Side-chain swaps in an antibody Fv against a barstar domain-containing protein

The target was a barstar (barnase inhibitor) domain-containing protein from Eubacteriales, or possibly one domain of it: MKIGREELEDLKEGLEKLTHFIRVMEGVKLPDFYRYFDAMKNNINIFFYAGCEDIEDFFPILERDWKASHTMFIGVQNYDLRREHPDIDPTVCLYFARLLADVGKYFERGNVEFAKEY

The starting Fv, numbered sequentially along each chain, was: VH: QVQLVQSGAEVKKPGASVKVSCKAFGYTFKFYSIHWVRQAPGQGLEWVGWISNYDGDTRYAQKFQGRVTMTRDTSISTAYMELSRLRSDDTAVYYCARGEDIPGIIWLDYWGQGTMVTVSS VL: DIQMTQSPSSVSASVGDRVTIACQASQSSRSSLNWYQQRPGKAPQLLIYKASTLQSGVPSRFSGSGSGTDFTLTINSLQPEDFATYYCQQSYGNTLTFGGGTKLEIK

A model of the two together, with the target as the first chain:
Amino acid sequence: MKIGREELEDLKEGLEKLTHFIRVMEGVKLPDFYRYFDAMKNNINIFFYAGCEDIEDFFPILERDWKASHTMFIGVQNYDLRREHPDIDPTVCLYFARLLADVGKYFERGNVEFAKEY
Amino acid sequence: QVQLVQSGAEVKKPGASVKVSCKAFGYTFKFYSIHWVRQAPGQGLEWVGWISNYDGDTRYAQKFQGRVTMTRDTSISTAYMELSRLRSDDTAVYYCARGEDIPGIIWLDYWGQGTMVTVSS
Amino acid sequence: DIQMTQSPSSVSASVGDRVTIACQASQSSRSSLNWYQQRPGKAPQLLIYKASTLQSGVPSRFSGSGSGTDFTLTINSLQPEDFATYYCQQSYGNTLTFGGGTKLEIK
Repeated sequence: MKIGREELEDLKEGLEKLTHFIRVMEGVKLPDFYRYFDAMKNNINIFFYAGCEDIEDFFPILERDWKASHTMFIGVQNYDLRREHPDIDPTVCLYFARLLADVGKYFERGNVEFAKEY
Repeated sequence: QVQLVQSGAEVKKPGASVKVSCKAFGYTFKFYSIHWVRQAPGQGLEWVGWISNYDGDTRYAQKFQGRVTMTRDTSISTAYMELSRLRSDDTAVYYCARGEDIPGIIWLDYWGQGTMVTVSS
Repeated sequence: DIQMTQSPSSVSASVGDRVTIACQASQSSRSSLNWYQQRPGKAPQLLIYKASTLQSGVPSRFSGSGSGTDFTLTINSLQPEDFATYYCQQSYGNTLTFGGGTKLEIK
């Protein structure tokens, strides 16, 4: 996968949907991993606002937060919607899994290349 | 404050079309959906359909399939419902209402003021 | 389509009374049943969502309960502003179904 400006905008949008979902489900008691998704979203906004063009130098900042959101003690993989919301419709759980996958695809090992343009 | 403001009342003849607008204020429009619900005089609520403001995907009640088109313009935070081939039993107040754009989570937390559509020969 | 049956279709009550309104779905659903209040000449307003959760600003005299196919709305100590029509609503996939409504009138 090549990551250029369009892919970075798609990633930001995925993070916006992901953070919005978590806020809808959890309200004011946000899980610890939320802050990493929120930081990733905000850092992409800053990248675009500042007119930055070097995605390859920027992207490690996002990778750091993605890895941090998956730590053993506070990671998103330990978040169970059914435990937090026992009567939840299973389609909501599938939707959350899709939101995570839409973001996570940019951080899969061996599948990411950066646009090398001026 | 979240607010939905609808276009004004319409009087139409049978066979015509009507297009009702719903302008949203006070929230991030693209993260929600708009549902359209109608109420004939003295009757209950009837769901017409739904549009995702995010990607423009739609679902229509079977009764309206082929006669209704829902669209949105995210640049002006506005949703539209167009109902064609009008008949006298389409006379109703048409409401827009905000829903979450999350499958399986559907409650309508904010409603527009309603638009009266009168179909008379 | 899912059908929603509300009962009673109307009820007369006095200020201070306790009223219970029932809603029954033709098929089992998760606790996604919602309740709306519609005052005469006004748009509906969300009252209760997810069977029992009060919307912000809704007085505590309102409560909801139930699961599966059988749900109730209870209003304790009726106030003058509570005389309205009440609708239940449920979703299947991305579609919605409303109950026929229950009109609460002053006795």

Every structure and outcome here was computed from a predicted interface, and none was measured.

Mutant 1 swapped heavy-chain Glu100 to Ser, heavy-chain Ile105 to Tyr and light-chain Thr53 to Asn, and predicted binding suffered. Glu100 had hydrogen-bonded to target His20, Ile105 had rested against target Met25 and Val92, and Thr53 had made no lasting contact. The mutant could not be placed reliably on the target, and no one swap could be blamed. The starting design remained the current lead.

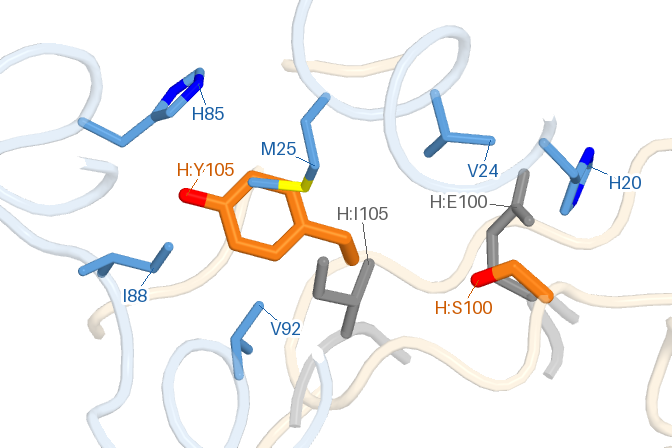
Heavy-chain Ile105 to Tyr and Glu100 to Ser, with old side chains gray, new ones orange, and target residues including His20, Met25 and Val92 blue. The close-ups each come from a single predicted structure, whose polar contacts are dashed; the description keeps to bonds found in a majority of the models.

Mutant 2 combined heavy-chain Lys30 to Arg, Glu100 to Ser and Gly104 to Arg, and the computed effect was unfavorable for binding. Lys30 had formed a salt bridge with target Glu16, while Gly104 had just grazed target Asp89, Thr91 and Val92. No dependable complex emerged, leaving lost bonds and crowding as possible causes.

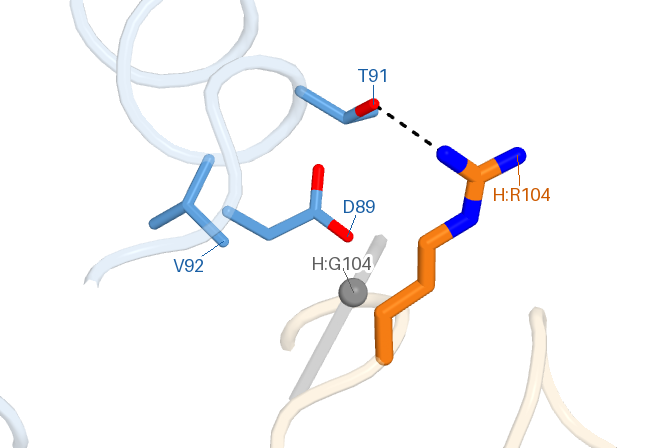
Heavy-chain Gly104 to Arg beside target Asp89, Thr91 and Val92.

Mutant 3, light-chain Ser29 to Ile, left the modelled hold on the target looser than the current lead's. The serine had no regular partner on the target and the mutant's placement was uncertain, so contacts did not explain the loss.

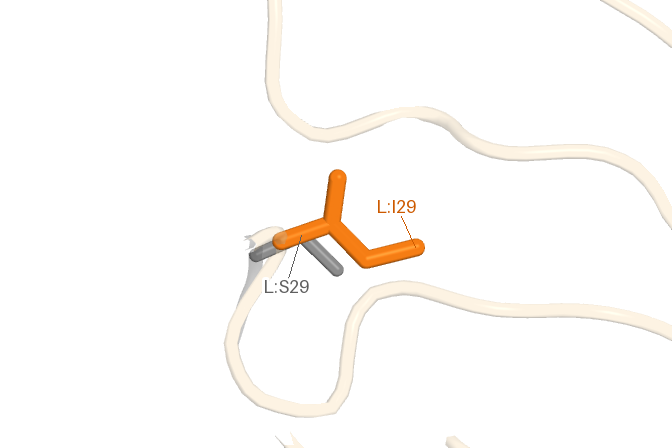
Light-chain Ser29 to Ile, overlaid on the earlier design's pose, with no target residue close enough to draw.

Mutant 4, heavy-chain Glu100 to Thr, appeared to compromise predicted binding. The glutamate had reached from CDR-H3 to target His20 and Val24, whereas the mutant found no settled position. Threonine, shorter and uncharged, probably could not keep the hydrogen bond to the histidine.

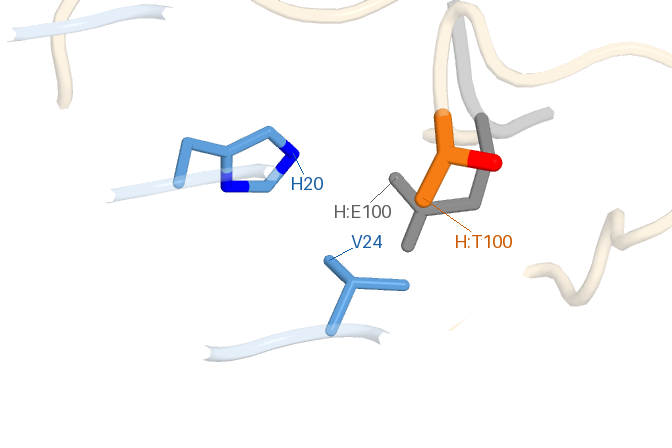
Heavy-chain Glu100 to Thr beside target His20 and Val24.

Mutant 5, with heavy-chain Phe31 to Trp, heavy-chain Gly104 to Tyr and light-chain Arg30 to Gln installed, was expected to be an inferior binder. Phe31 had lain against target Glu16 and His20, and Arg30 against target Asp89 and Pro90. The added bulk may have fitted poorly, but the model was too uncertain to show new contacts.

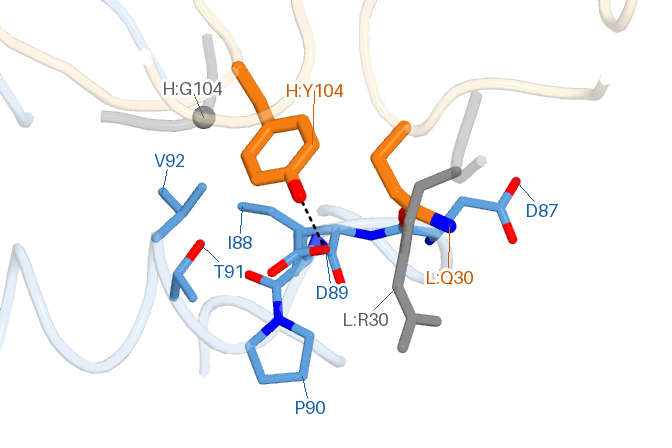
Light-chain Arg30 to Gln and heavy-chain Gly104 to Tyr along target Asp87 through Val92.

Mutant 6 swapped heavy-chain Tyr32 to Thr, Tyr54 to Asp and Ile102 to Val, and computed binding suffered. Tyr32 had touched target His20, Tyr54 had met target Glu13 and Lys17, and Ile102 had nestled against target Phe21, Val24 and Tyr95. No trustworthy arrangement replaced these contacts. All three side chains shrank, plausibly sacrificing packing surface.

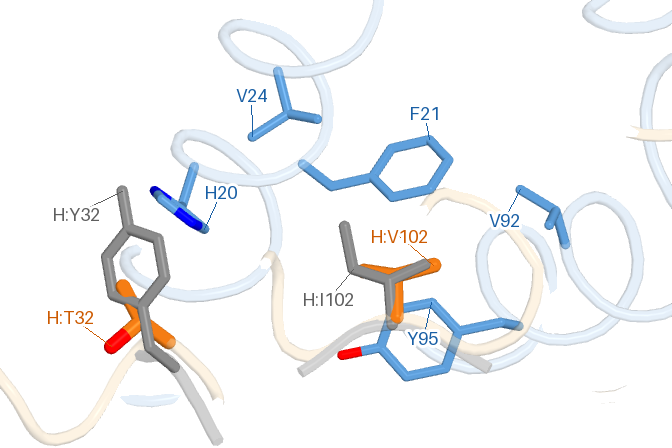
Heavy-chain Ile102 to Val and Tyr32 to Thr near target His20, Phe21, Val24 and Tyr95.

Mutant 7 was heavy-chain Phe31 to Thr, and its predicted effect on binding was unfavorable. Without the ring against target Glu16 and His20, the Fv had no well-defined position. A polar hydroxyl perhaps suited this stretch of helix less well than hydrocarbon did.

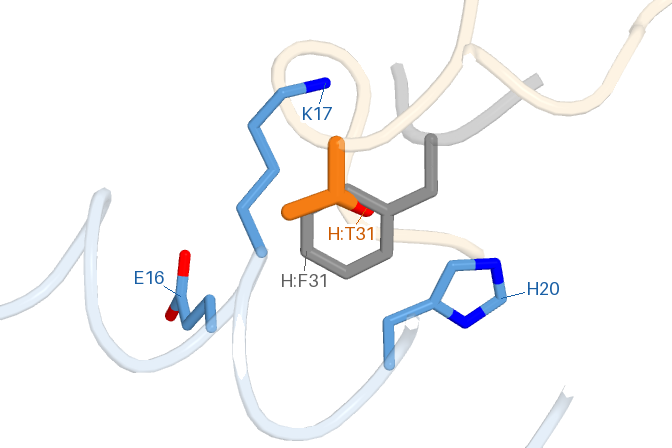
Heavy-chain Phe31 to Thr beside target Glu16, Lys17 and His20.

Mutant 8, heavy-chain Ile105 to Leu, left the modelled hold about as it was. Leucine met target Met25 and Val92 just as isoleucine had, suggesting that this hydrophobic patch tolerated either branching pattern. The swap was not kept.

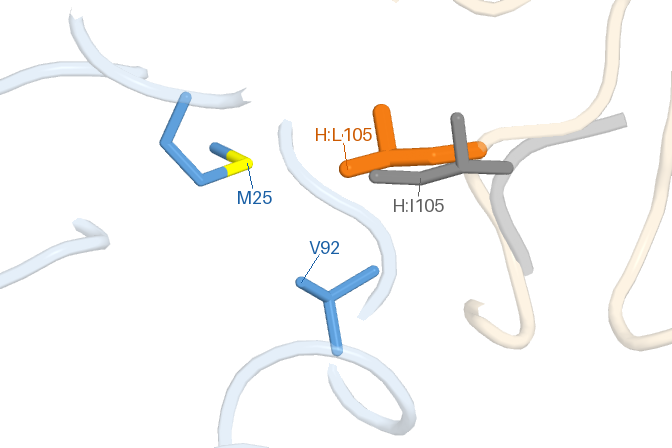
Heavy-chain Ile105 to Leu beside target Met25 and Val92.

Mutant 9, heavy-chain Gly104 to His, appeared to weaken binding in the prediction. Glycine had skimmed target Asp89, Thr91 and Val92, and the histidine version could not be positioned with confidence. CDR-H3 may have needed glycine's small size or backbone freedom.

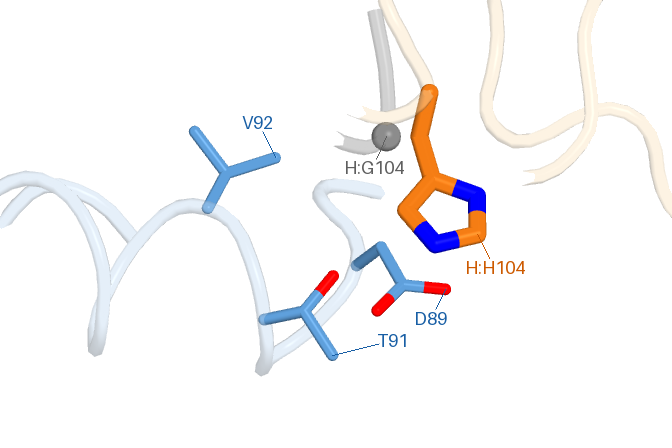
Heavy-chain Gly104 to His beside target Asp89, Thr91 and Val92.

Mutant 10, carrying light-chain Ser31 to Arg, was predicted to be a poorer binder. The serine had made no consistent contact, and although target Asp87 and Asp89 lay nearby, the added positive charge yielded no reliable complex. The cause remained unclear, and the starting design was still the current lead.

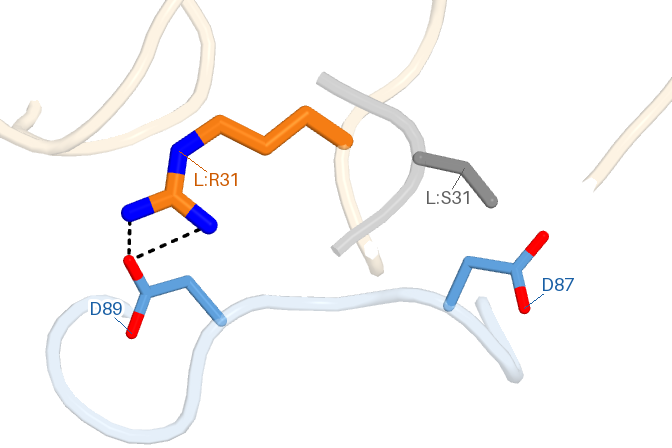
Light-chain Ser31 to Arg near target Asp87 and Asp89.

Mutant 11 swapped heavy-chain Lys30 to Arg, Phe31 to Val and Ile105 to Tyr, and predicted binding improved. Arg30 formed its salt bridge with target Glu13 instead of Glu16. Val31 kept the packing against target Glu16 and His20 and added a backbone hydrogen bond with target Lys17. The larger Tyr105 retained target Met25 and Val92 while reaching target Ile88, extending the hydrophobic contact. Elsewhere, heavy-chain Tyr54 moved its hydrogen bond from target Glu13 to Asp102, heavy-chain Thr28 bonded to target Glu16, and heavy-chain Glu100 left target Val24. No swap could be credited alone, and all three passed into the current lead.

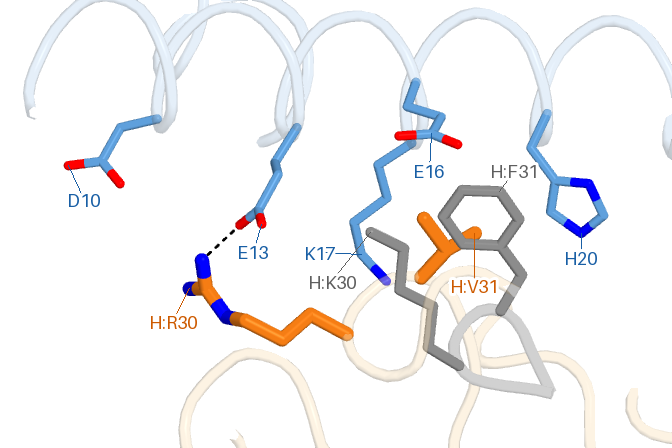
Heavy-chain Phe31 to Val and Lys30 to Arg near target Glu13, Glu16, Lys17 and His20.

Mutant 12 was light-chain Asn94 to Asp, and the computed effect was strongly favorable for binding. Neither side chain touched the target consistently, so direct contact could not explain the gain. Heavy-chain Asp101 traded a salt bridge with target Lys17 for a hydrogen bond to target Tyr95, heavy-chain Pro103 met target Asp89, and heavy-chain Thr28 released target Glu16. The new charge may have shifted CDR-H3 indirectly. This mutant became the current lead.

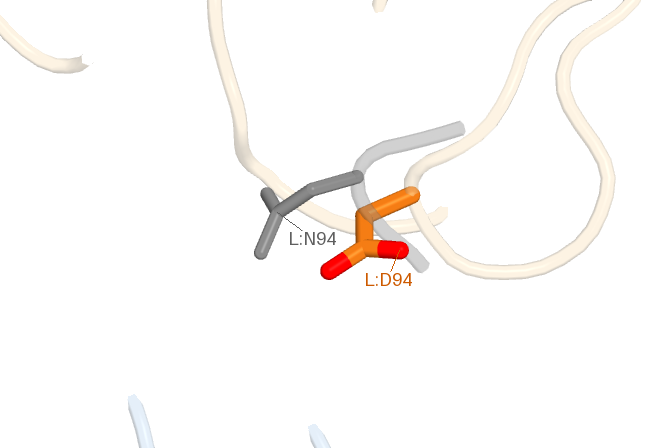
Light-chain Asn94 to Asp, with no target residue close enough to draw.

Mutant 13, heavy-chain Gly104 to Arg, left the predicted hold far looser. Where glycine had lacked a steady partner, arginine formed a salt bridge with target Asp89. However, heavy-chain Asp101 lost its hydrogen bond to target Tyr95 and returned to target Lys17, while heavy-chain Pro103 exchanged target Asp89 and Val92 for Tyr95. Rearranging the loop apparently cost more than the new charge pair repaid.

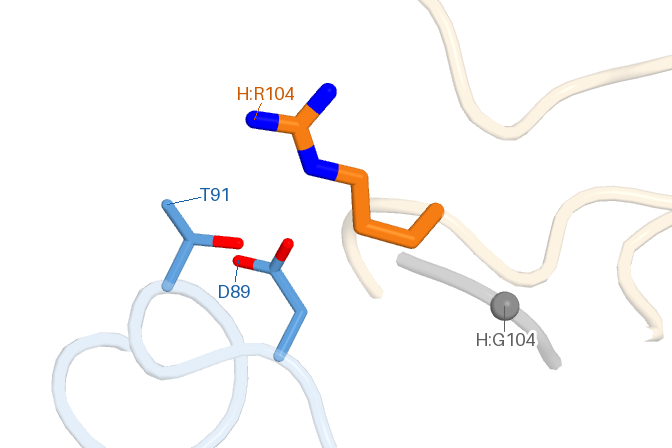
Heavy-chain Gly104 to Arg beside target Asp89 and Thr91.

Mutant 14, combining heavy-chain Arg30 to Ala, heavy-chain Asp55 to Phe and light-chain Arg30 to Phe, appeared roughly neutral for modelled binding. The heavy-chain swaps removed salt bridges to target Glu13 and Arg98, but Phe55 spread over target Tyr95, Arg98 and Leu99, and heavy-chain Asp57 took over the Arg98 bridge. Light-chain Phe30 leaned on target Ile88 and Asp89, without arginine's hydrogen bond to the Ile88 backbone. Gains and losses may have cancelled, and the current lead stood.

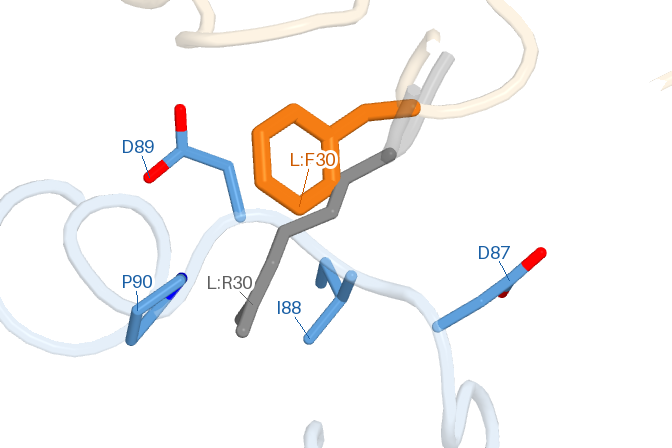
Light-chain Arg30 to Phe along target Asp87 through Pro90.

Mutant 15, with heavy-chain Asp55 to Asn installed, was predicted to be a superior binder. Aspartate had formed a salt bridge with target Arg98, whereas asparagine made no lasting contact and heavy-chain Asp57 picked up the bridge. Removing one of two nearby negative charges perhaps eased repulsion within CDR-H2. The swap joined the current lead.

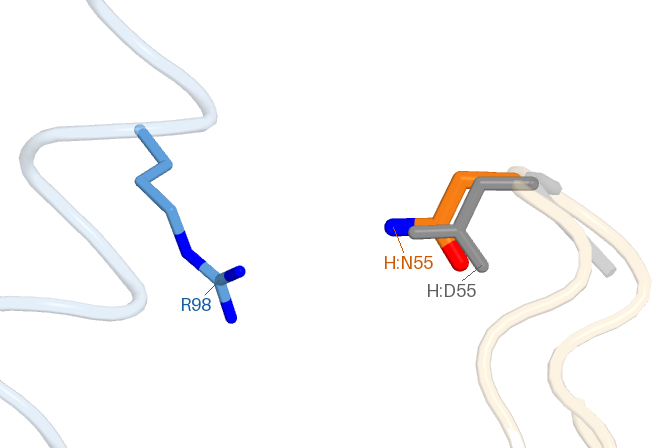
Heavy-chain Asp55 to Asn beside target Arg98.

Mutant 16 repeated heavy-chain Gly104 to Arg on this background, and computed binding suffered greatly. Arginine again paired with target Asp89, where glycine had held nothing steadily. Heavy-chain Glu100 lost its packing against target His20, and heavy-chain Asp101 shifted to target Lys17, its hold on target Tyr95 reduced to a backbone hydrogen bond. Disturbance of CDR-H3 again seemed the likely cost, and the swap was dropped.

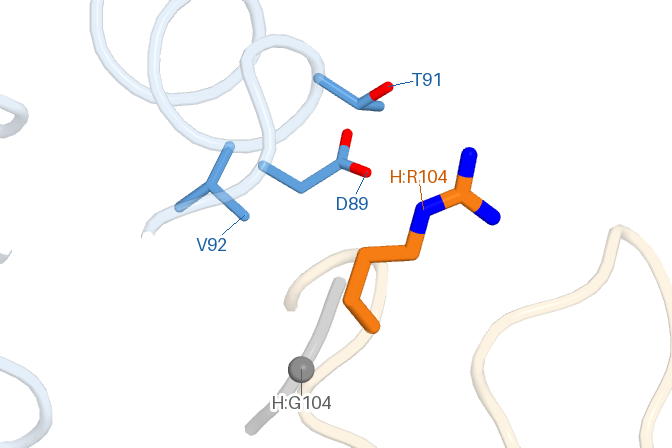
Heavy-chain Gly104 to Arg beside target Asp89, Thr91 and Val92.

The best design overall was mutant 15, predicted to bind far better than the start and with a confidently modelled interface. It carried heavy-chain Lys30 to Arg, Phe31 to Val, Asp55 to Asn and Ile105 to Tyr, plus light-chain Asn94 to Asp.

Its sequence was: VH: QVQLVQSGAEVKKPGASVKVSCKAFGYTFRVYSIHWVRQAPGQGLEWVGWISNYNGDTRYAQKFQGRVTMTRDTSISTAYMELSRLRSDDTAVYYCARGEDIPGYIWLDYWGQGTMVTVSS VL: DIQMTQSPSSVSASVGDRVTIACQASQSSRSSLNWYQQRPGKAPQLLIYKASTLQSGVPSRFSGSGSGTDFTLTINSLQPEDFATYYCQQSYGDTLTFGGGTKLEIK

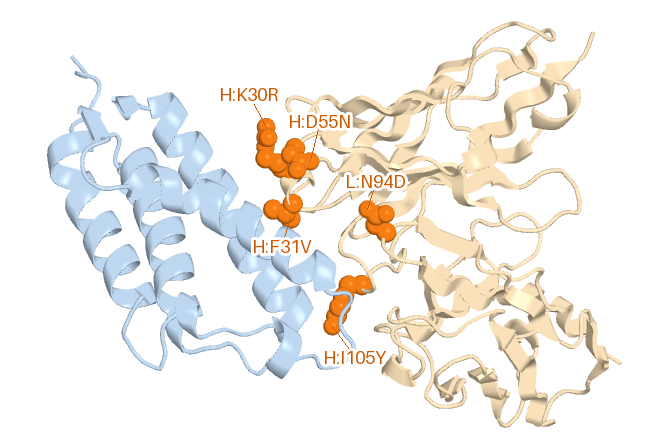
The whole final complex, with the target pale blue, the binder pale orange and side chains that differ from the start as orange spheres.

For this target, the predictions favored an interface carried mainly by the heavy chain. Its hydrophobic center set heavy-chain Ile102 and Pro103 against the patch of target Phe21, Val92 and Tyr95, with a large hydrophobic or aromatic residue at heavy-chain 105 on target Met25. Beside them, acidic heavy-chain Glu100 and Asp101 hydrogen-bonded to target His20 and Tyr95.

Along the helix from target Glu13 to His20, the favored design placed heavy-chain Arg30, a nonpolar Val31, and Tyr32 and Tyr54, though the arginine was replaceable in one combination. Near target Arg98, the models preferred a neutral heavy-chain 55, leaving the salt bridge to heavy-chain Asp57. Light-chain Arg30 touched target Asp87, and light-chain Asp94 was favored without any steady contact.

The predictions argued against threonine at heavy-chain 31 or 100, isoleucine at light-chain 29 and arginine at light-chain 31. Most consistently, they favored keeping heavy-chain Gly104 over a bulky replacement, even one that made a salt bridge of its own.